# Mutational Notes on a Three-Helix Minibinder Against a CBS Domain-Containing Protein

The target is a CBS domain-containing protein, and the sequence shown may be one domain of it. The binder is a 69-residue minibinder. Structures and binding changes alike are computed predictions, with no laboratory measurement behind them.

Target sequence: MNAKEKVIKVNEVMTPEVKTIDGLATVAEAIQSMKEKKYGALIVDRRDEHDEYGFITVQGIARHVIENNLSPERVHVYEVMNKPVLSVRPDMNIRYAIRLLEQIDHGRALVIKDGKAVGIVTMYDMVIHYMDSNA

Starting design: MSEDEKKQIEAAEILLEFVDWFEEEAPEYAKSGGGSEAEFYDFSPKEIPEVKKILQDWLERKREEMEKQ

Predicted complex (target, then binder):
Amino acid sequence: MNAKEKVIKVNEVMTPEVKTIDGLATVAEAIQSMKEKKYGALIVDRRDEHDEYGFITVQGIARHVIENNLSPERVHVYEVMNKPVLSVRPDMNIRYAIRLLEQIDHGRALVIKDGKAVGIVTMYDMVIHYMDSNA
Amino acid sequence: MSEDEKKQIEAAEILLEFVDWFEEEAPEYAKSGGGSEAEFYDFSPKEIPEVKKILQDWLERKREEMEKQ
């Protein structure tokens, strides 16, 4: 049996759910969603097929809304989000996805298939599964 | 205290509770990640002290303002 025959793809180790929030949602709605899902960031949906996915983070909300004494019910997600989100394909061999994320010093990527977000993958999850498959 | 101020305080408290939860996991994240600055859940361990300070300082100021009035 040859160890080189084992290929693990991104879609085998990704979280296959992507919770998005509309850019026109309020920051208050984003905070509630973050609390409910236990995520420090949310993916912001595209406005149309020519747009890119974005992300909004606890850090961004703290700095741009709370510290500035703005009301989270009157600030929209698109006003404080970051864009774009780094992405990889679901059929990519995780060996290469790990290498890519390592080269650019990122810990997370959105998984996109046919222009649509289908999951989220982290460096930690990929490395752990890669190590287990080669132990 | 205004409705806006109530909502601001509520939001800050929710975020601080969440940051405290992440802070408890950050030491284990660093050990398991092998020195990479890769973010767990897109929330960098390096950002936790700064974000926590922003929220704690803001909440402290609001509590002091309410106690004076």

In the predicted complex, the starting binder lies on the target with three helices. Helix 1 carries a greasy stripe: binder Ile14, Leu15 and Phe18 rest on target Ile31, Lys35, Val58, Ile61 and the Lys38–Gly40 loop. Near its start, binder Asp4 and Lys7 form salt bridges with target Arg74 and Glu73, and the side chain of binder Gln8 hydrogen-bonds to the backbone of target Asn69 and Leu70. From helix 2, binder Tyr41 meets target Tyr39. Helix 3 adds binder Ile54, Leu55 and Trp58 against target Ala62 and Ile66, with binder Glu50 paired to target Arg63. Each variant below is built on the running best, the best design found up to that point.

## 1. Positions 18 and 39

If phenylalanine 18 to tyrosine and glutamate 39 to glycine go ahead together, the running best is predicted to be outperformed as a binder of the target. Both mutations are carried forward. In helix 1, Phe18 packs against target Lys38, Tyr39, Gly40 and Val58. Tyr18 keeps all of that and adds a side-chain hydrogen bond to the backbone of target Gly40. In helix 2, Glu39 has no steady contact, and Gly39 only grazes target Tyr39 and Arg108. The tyrosine's added hydroxyl probably helps, though the pair is not separated.

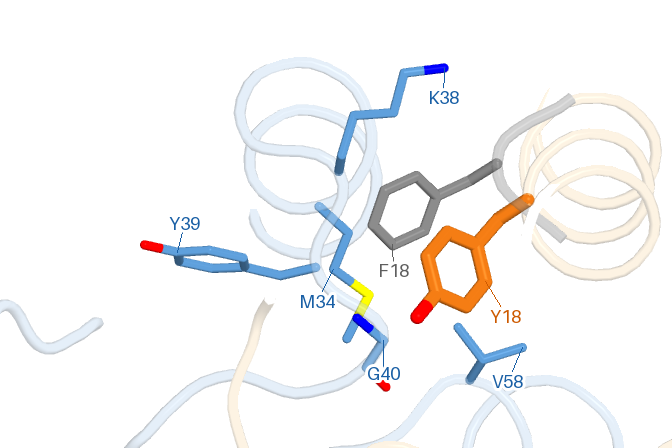
Close-up of phenylalanine 18 to tyrosine, with the old side chain in gray, the new one in orange and target residues Met34, Lys38, Tyr39, Gly40 and Val58 in blue. Here and below, any dashes link polar atoms that lie close in one sampled model; the description keeps to bonds found in a majority of the models.

## 2. Positions 8, 42 and 43

The model says glutamine 8 to arginine, aspartate 42 to glycine and phenylalanine 43 to methionine together strengthen the interface with the target, so all three are carried forward. In helix 1, Arg8 reaches the side chain of target Asn69 and covers Asn69, Leu70 and Ser71, more surface than Gln8 covered, despite sitting near the like-charged Arg74. In the loop after helix 2, Asp42 gives up a salt bridge with target Arg108, while Gly42 offers a backbone hydrogen bond to the same residue. Met43 loses Phe43's contact with target Val58. Arginine's longer side chain may account for part of the gain, but the mutations are not tested apart.

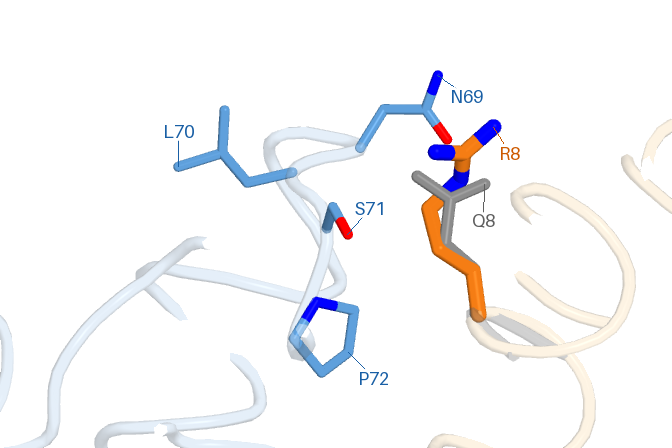
Close-up of glutamine 8 to arginine, beside target residues Asn69, Leu70, Ser71 and Pro72.

## 3. Positions 15, 36 and 47

With leucine 15 to phenylalanine, serine 36 to threonine and glutamate 47 to leucine, the binder is predicted to hold the target far less firmly, and the running best stands. Before the change, Leu15 sits in the helix 1 stripe against target Ile31, Val58 and Ile61, Ser36 in helix 2 hydrogen-bonds to target Asp125, and Glu47 in helix 3 lies on target Gln59. The model cannot settle on a reliable placement afterwards, so no new contacts can be read. Phenylalanine is bulkier than leucine and may fit poorly at position 15, but any of the three could be responsible.

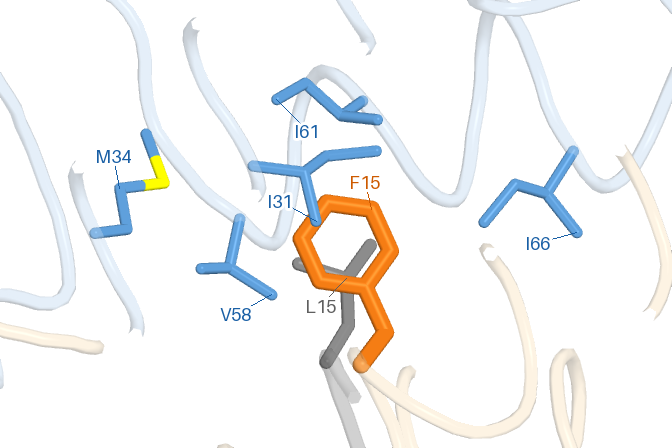
Close-up of leucine 15 to phenylalanine, near target residues Ile31, Met34, Val58, Ile61 and Ile66.

## 4. Positions 43 and 46

If methionine 43 to phenylalanine and lysine 46 to arginine go ahead, the running best is predicted to remain much the better binder of the target, and neither mutation is kept. Phe43 regains packing on target Val58, where Met43 has no steady contact. At the start of helix 3, Arg46 preserves Lys46's salt bridge with target Asp105. Elsewhere, binder Glu37 loses its hydrogen bond to target Tyr39, and the backbone of binder Phe40 loses its bond to target Arg108. The contacts at the two mutated positions do not explain so large a drop.

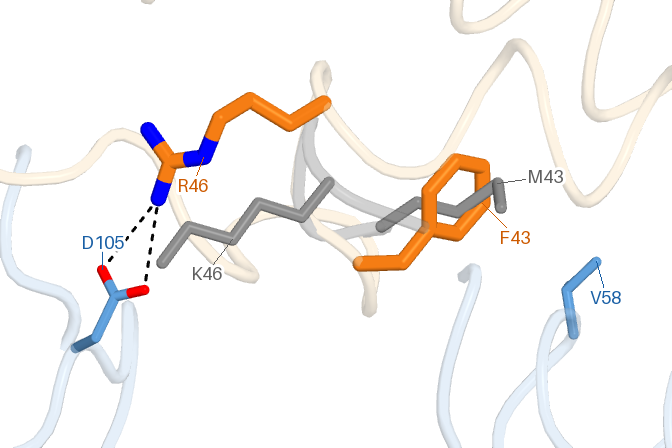
Close-up of methionine 43 to phenylalanine and lysine 46 to arginine, with target residues Val58 and Asp105.

## 5. Positions 11, 56 and 58

The model says alanine 11 to serine, glutamine 56 to arginine and tryptophan 58 to tyrosine leave the interface with the target about as strong as before. The running best is retained. Ser11 swaps Ala11's packing on target Pro72 for marginal touches. Position 56, in helix 3, has no steady contact either way. Tyr58 still packs on target Ile66 but loses Trp58's side-chain hydrogen bond to that residue's backbone. Meanwhile, binder Arg8 gains bonds to the backbone of target Asn69 and Leu70, which may offset the loss.

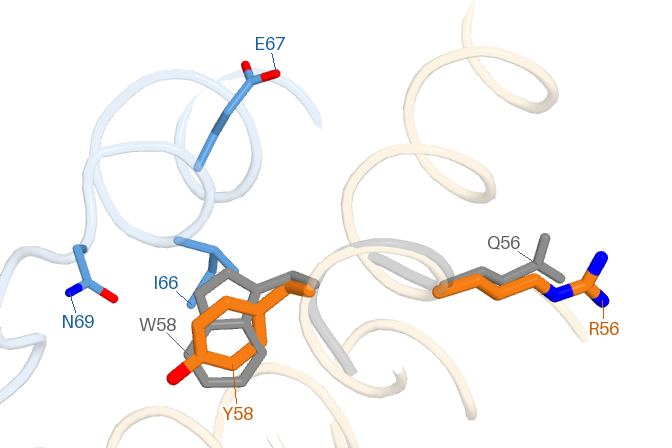
Close-up of tryptophan 58 to tyrosine and glutamine 56 to arginine, with target residues Ile66, Glu67 and Asn69.

## 6. Positions 27, 33 and 58

With proline 27 to glutamate, glycine 33 to glutamine and tryptophan 58 to tyrosine, the binder is predicted to hold the target less firmly, and the running best stays in place. Position 27, late in helix 1, touches nothing on the target before or after. Gln33, in the following loop, only brushes target Asp132. Tyr58 makes the same exchange as in the previous variant. Since that variant holds level with the same tyrosine, suspicion falls on positions 27 and 33, though their contacts offer no explanation.

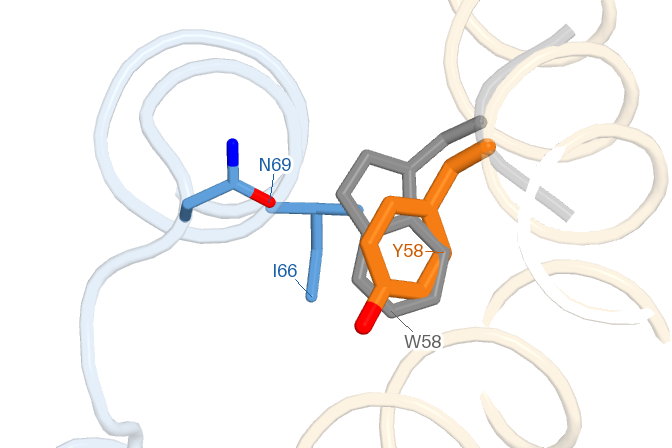
Close-up of tryptophan 58 to tyrosine, with the old binder laid onto the new pose and target residues Ile66 and Asn69 shown.

## 7. Positions 11 and 58

If alanine 11 to serine and tryptophan 58 to tyrosine go ahead without other changes, the running best is predicted to be roughly matched as a binder of the target. It is not replaced. Ser11 again makes only slight contact with target Ile31, Ile66 and Pro72, while Tyr58 keeps its packing on target Ile66 without the hydrogen bond. Arg8 once more bonds to the backbone of target Asn69 and Leu70. An aromatic ring at 58 seems to preserve the essential packing, and the small residue at 11 appears tolerant.

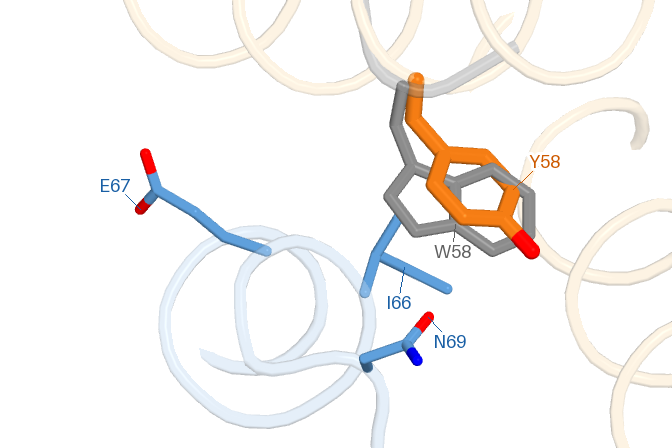
Close-up of tryptophan 58 to tyrosine, with target residues Ile66, Glu67 and Asn69.

## 8. Positions 12, 18 and 36

The model says alanine 12 to glycine, tyrosine 18 to lysine and serine 36 to asparagine weaken the interface with the target, and none is adopted. Gly12 nearly loses Ala12's contact with target Ile66. Lys18 leaves target Lys38, Tyr39 and Gly40, and instead packs on Met34 and hydrogen-bonds to the backbone of Met34 and Lys37. Asn36 gains contacts, reaching target Val13, Val121, Thr122 and Asp125. Those gains evidently do not compensate; one likely cost is replacing an aromatic ring at 18 with a charged, flexible chain.

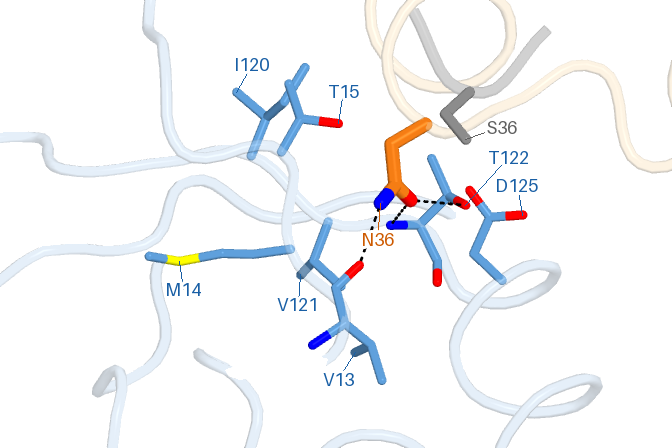
Close-up of serine 36 to asparagine, among target residues Val13, Met14, Thr15, Ile120, Val121, Thr122 and Asp125.

## 9. Positions 7, 37 and 47

With lysine 7 to tyrosine, glutamate 37 to glycine and glutamate 47 to valine, the binder is predicted to hold the target far less firmly, and the running best remains. Tyr7 packs on target Glu73, which Lys7 barely reaches. Gly37 forfeits Glu37's hydrogen bond to target Tyr39, while also removing a negative charge near target Glu17. Val47 still rests on target Gln59. Binder Ile14 also loses its packing on target Ile31 and Lys35, a loss of greasy contact that may contribute. The separate effects cannot be told apart.

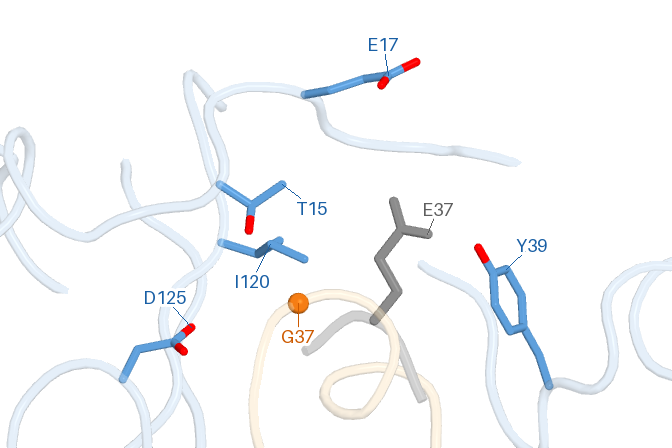
Close-up of glutamate 37 to glycine, with target residues Thr15, Glu17, Tyr39, Ile120 and Asp125.

## 10. Positions 4, 31 and 40

If aspartate 4 to tryptophan, lysine 31 to leucine and phenylalanine 40 to tyrosine go ahead, the running best is predicted to remain the better binder of the target, and it is kept. Trp4 packs on target Ser71, Glu73 and Arg74 but abandons Asp4's salt bridge with Arg74. Leu31 retains Lys31's contact with target Tyr124. Tyr40 keeps Phe40's packing on target Ile43, Arg108, Ala109 and Ile120, along with the backbone bond to Arg108. The lost charge pair at position 4 is a plausible cost, not a proven one.

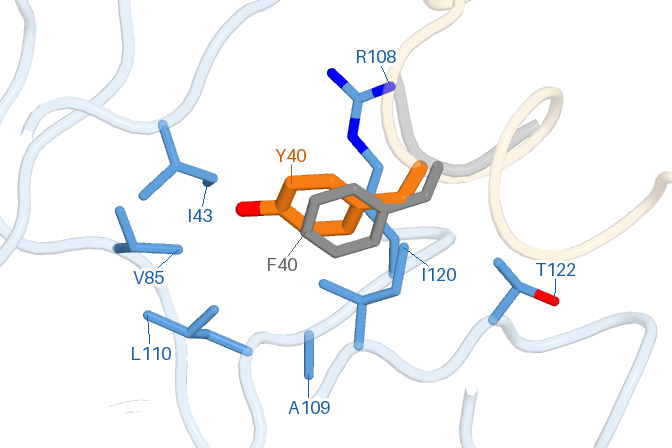
Close-up of phenylalanine 40 to tyrosine, with target residues Ile43, Val85, Arg108, Ala109, Leu110, Ile120 and Thr122.

## 11. Positions 7, 31 and 43

The model says lysine 7 to phenylalanine, lysine 31 to tyrosine and methionine 43 to leucine greatly weaken the interface with the target, so all three are dropped. Phe7 packs on target Glu73, and Leu43 gains contact with target Gly40 and Val58. Tyr31, by contrast, loses Lys31's contact with target Tyr124, and binder Ala12 comes away from target Ile66. Placing an uncharged ring beside acidic Glu73 may be unfavorable, but the contacts alone do not account for the size of the fall.

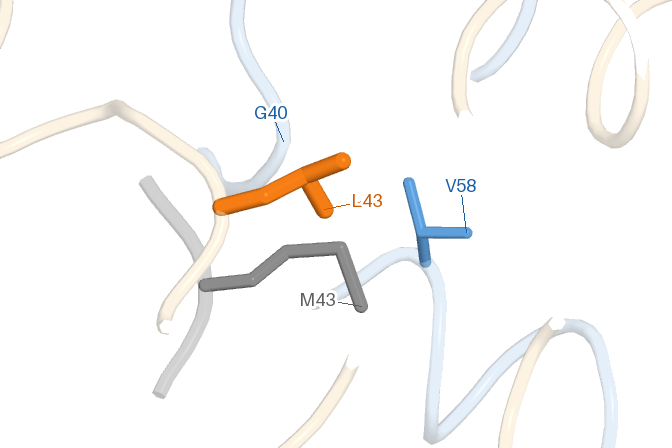
Close-up of methionine 43 to leucine, with target residues Gly40 and Val58.

## 12. Positions 46, 47 and 58

With lysine 46 to tyrosine, glutamate 47 to aspartate and tryptophan 58 to proline, the binder is predicted to hold the target less firmly, and the running best is unchanged. The binder also shifts on the target. Tyr46 loses the salt bridge with target Asp105. Asp47 does well locally, bonding to target Gln59 and pairing with target Arg63. Pro58 still packs on target Ile66 but has lost the aromatic ring and the hydrogen bond. The missing positive charge at 46 may matter, though the shift blurs any assignment.

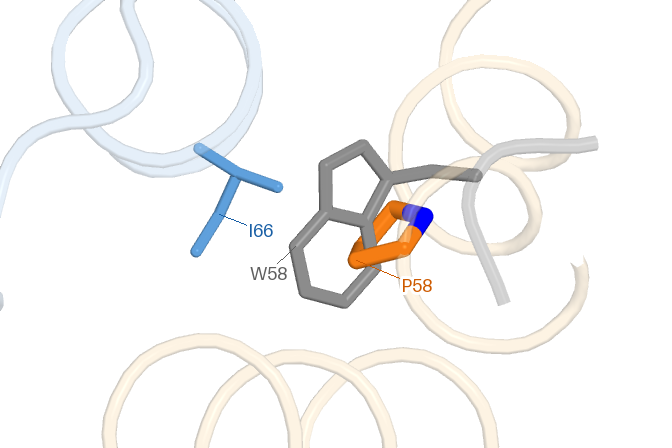
Close-up of tryptophan 58 to proline, with the old binder laid onto the new pose and target residue Ile66 shown.

## 13. Positions 8 and 50

If arginine 8 to glutamate and glutamate 50 to aspartate go ahead, the running best is predicted to remain the better binder of the target, and both mutations are set aside. Glu8 packs on target Leu70, Ser71 and Pro72 but loses Arg8's hydrogen bond to target Asn69. Asp50, in helix 3, keeps the salt bridge with target Arg63 and loses the hydrogen bond to target Gln59. Both new side chains are shorter, which may explain the lost polar contacts. Removing Arg8's like-charge proximity to target Arg74 brings no visible benefit.

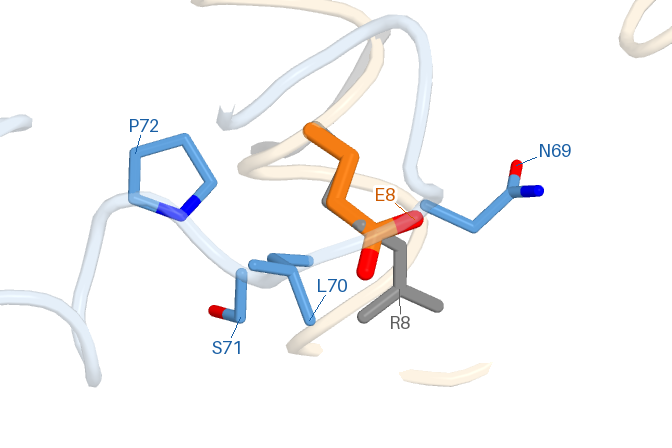
Close-up of arginine 8 to glutamate, with target residues Asn69, Leu70, Ser71 and Pro72.

## 14. Positions 37, 53 and 58

The model says glutamate 37 to isoleucine, lysine 53 to glutamate and tryptophan 58 to tyrosine leave the interface with the target about as strong as before, and the running best is retained. Ile37 replaces a hydrogen bond to target Tyr39, and a negative charge near target Glu17, with packing on Thr15 and Tyr39. Position 53 has no steady contact with either residue. Tyr58 again keeps its place on target Ile66. Greasy contact at 37 can apparently stand in for the polar one.

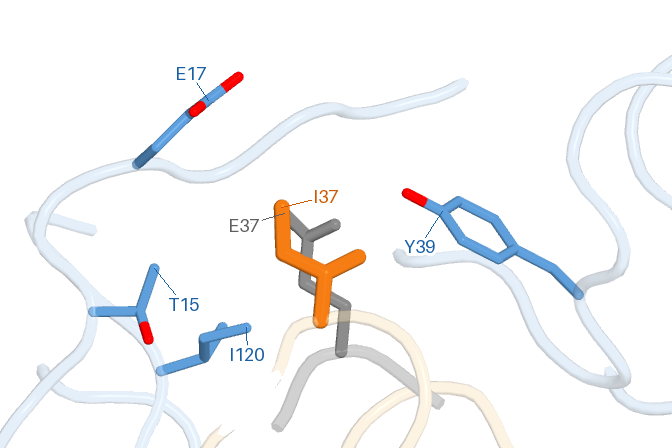
Close-up of glutamate 37 to isoleucine, with target residues Thr15, Glu17, Tyr39 and Ile120.

## 15. Positions 4, 15 and 58

With aspartate 4 to glutamate, leucine 15 to alanine and tryptophan 58 to tyrosine, the binder is predicted to hold the target far less firmly, and the running best stands. Glu4 preserves the salt bridge with target Arg74 and adds contact with Ser71. Ala15 barely meets target Ile31 and Val58 and no longer packs on Ile61. The whole binder shifts. Tyrosine 58 is tolerated in other variants, so the shortened side chain at 15 is the likelier cause, although position 4 changes too.

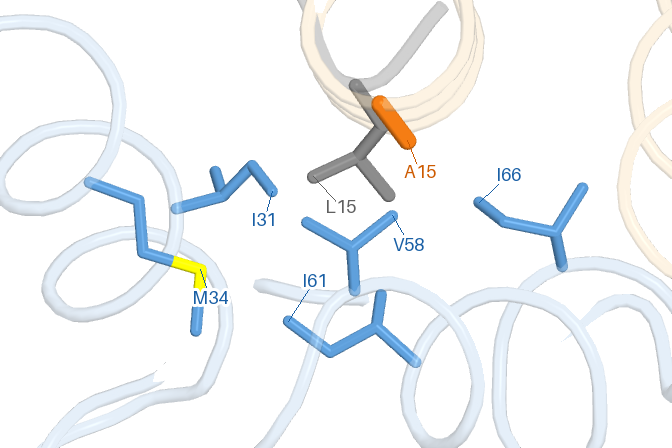
Close-up of leucine 15 to alanine, with target residues Ile31, Met34, Val58, Ile61 and Ile66.

## 16. Positions 40, 41 and 54

If phenylalanine 40 to arginine, tyrosine 41 to phenylalanine and isoleucine 54 to leucine go ahead, the running best is predicted to remain by far the better binder of the target, and it is kept. Arg40 loses Phe40's packing on target Ile43, Arg108, Ala109 and Ile120, and packs on Tyr39 instead. Phe41 loses side-chain packing on target Tyr39, Ala41 and Ile120. Leu54 keeps all of Ile54's contacts. The binder shifts as well. Putting a charged side chain where a greasy one was buried against the target probably hurts, but the three mutations arrive together.

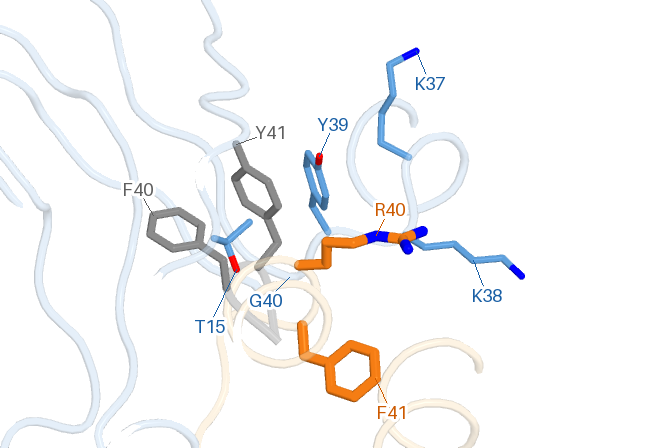
Close-up of phenylalanine 40 to arginine and tyrosine 41 to phenylalanine, with the old binder laid onto the new pose and target residues Thr15, Lys37, Lys38, Tyr39 and Gly40 shown.

## The final design

The overall best is the design reached in variant 2, carrying Arg8, Tyr18, Gly39, Gly42 and Met43. It is predicted to bind far better than the starting design; whether it binds in reality is unknown.

Final design: MSEDEKKRIEAAEILLEYVDWFEEEAPEYAKSGGGSEAGFYGMSPKEIPEVKKILQDWLERKREEMEKQ

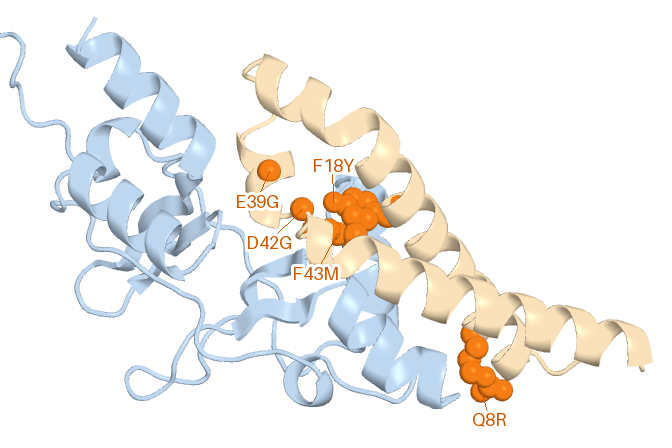
The whole final complex, with the target in pale blue, the binder in pale orange and the side chains that differ from the start as orange spheres.

## What this target wants from a binder

The predictions favor a greasy core with polar contacts around it. In helix 1, leucine at 15 suits target Ile31, Val58 and Ile61; both a larger and a smaller replacement appear in variants that fall sharply, though never alone. Position 18 favors an aromatic side chain, with tyrosine adding a polar contact at target Gly40. In helix 2, Phe40 covers target Ile43, Ala109 and Ile120, and a charge there looks risky. In helix 3, position 58 accepts tryptophan or tyrosine against target Ile66, while proline appears only in a weaker variant.

At the rim, the better designs keep an acid at 4 for target Arg74, arginine at 8 for target Asn69, lysine at 46 for target Asp105 and glutamate at 50 for target Arg63 and Gln59. The support is tentative, since each was changed only in company, and keeping the salt bridge at 4 or 46 does not rescue a variant. Position 37 tolerates isoleucine, so its charge seems dispensable. Aromatic residues at 7 and bulkier greasy ones at 43 are best avoided: they add local contacts, yet occur only in variants predicted to be much weaker than the running best. More contacts, then, do not guarantee a better predicted binder.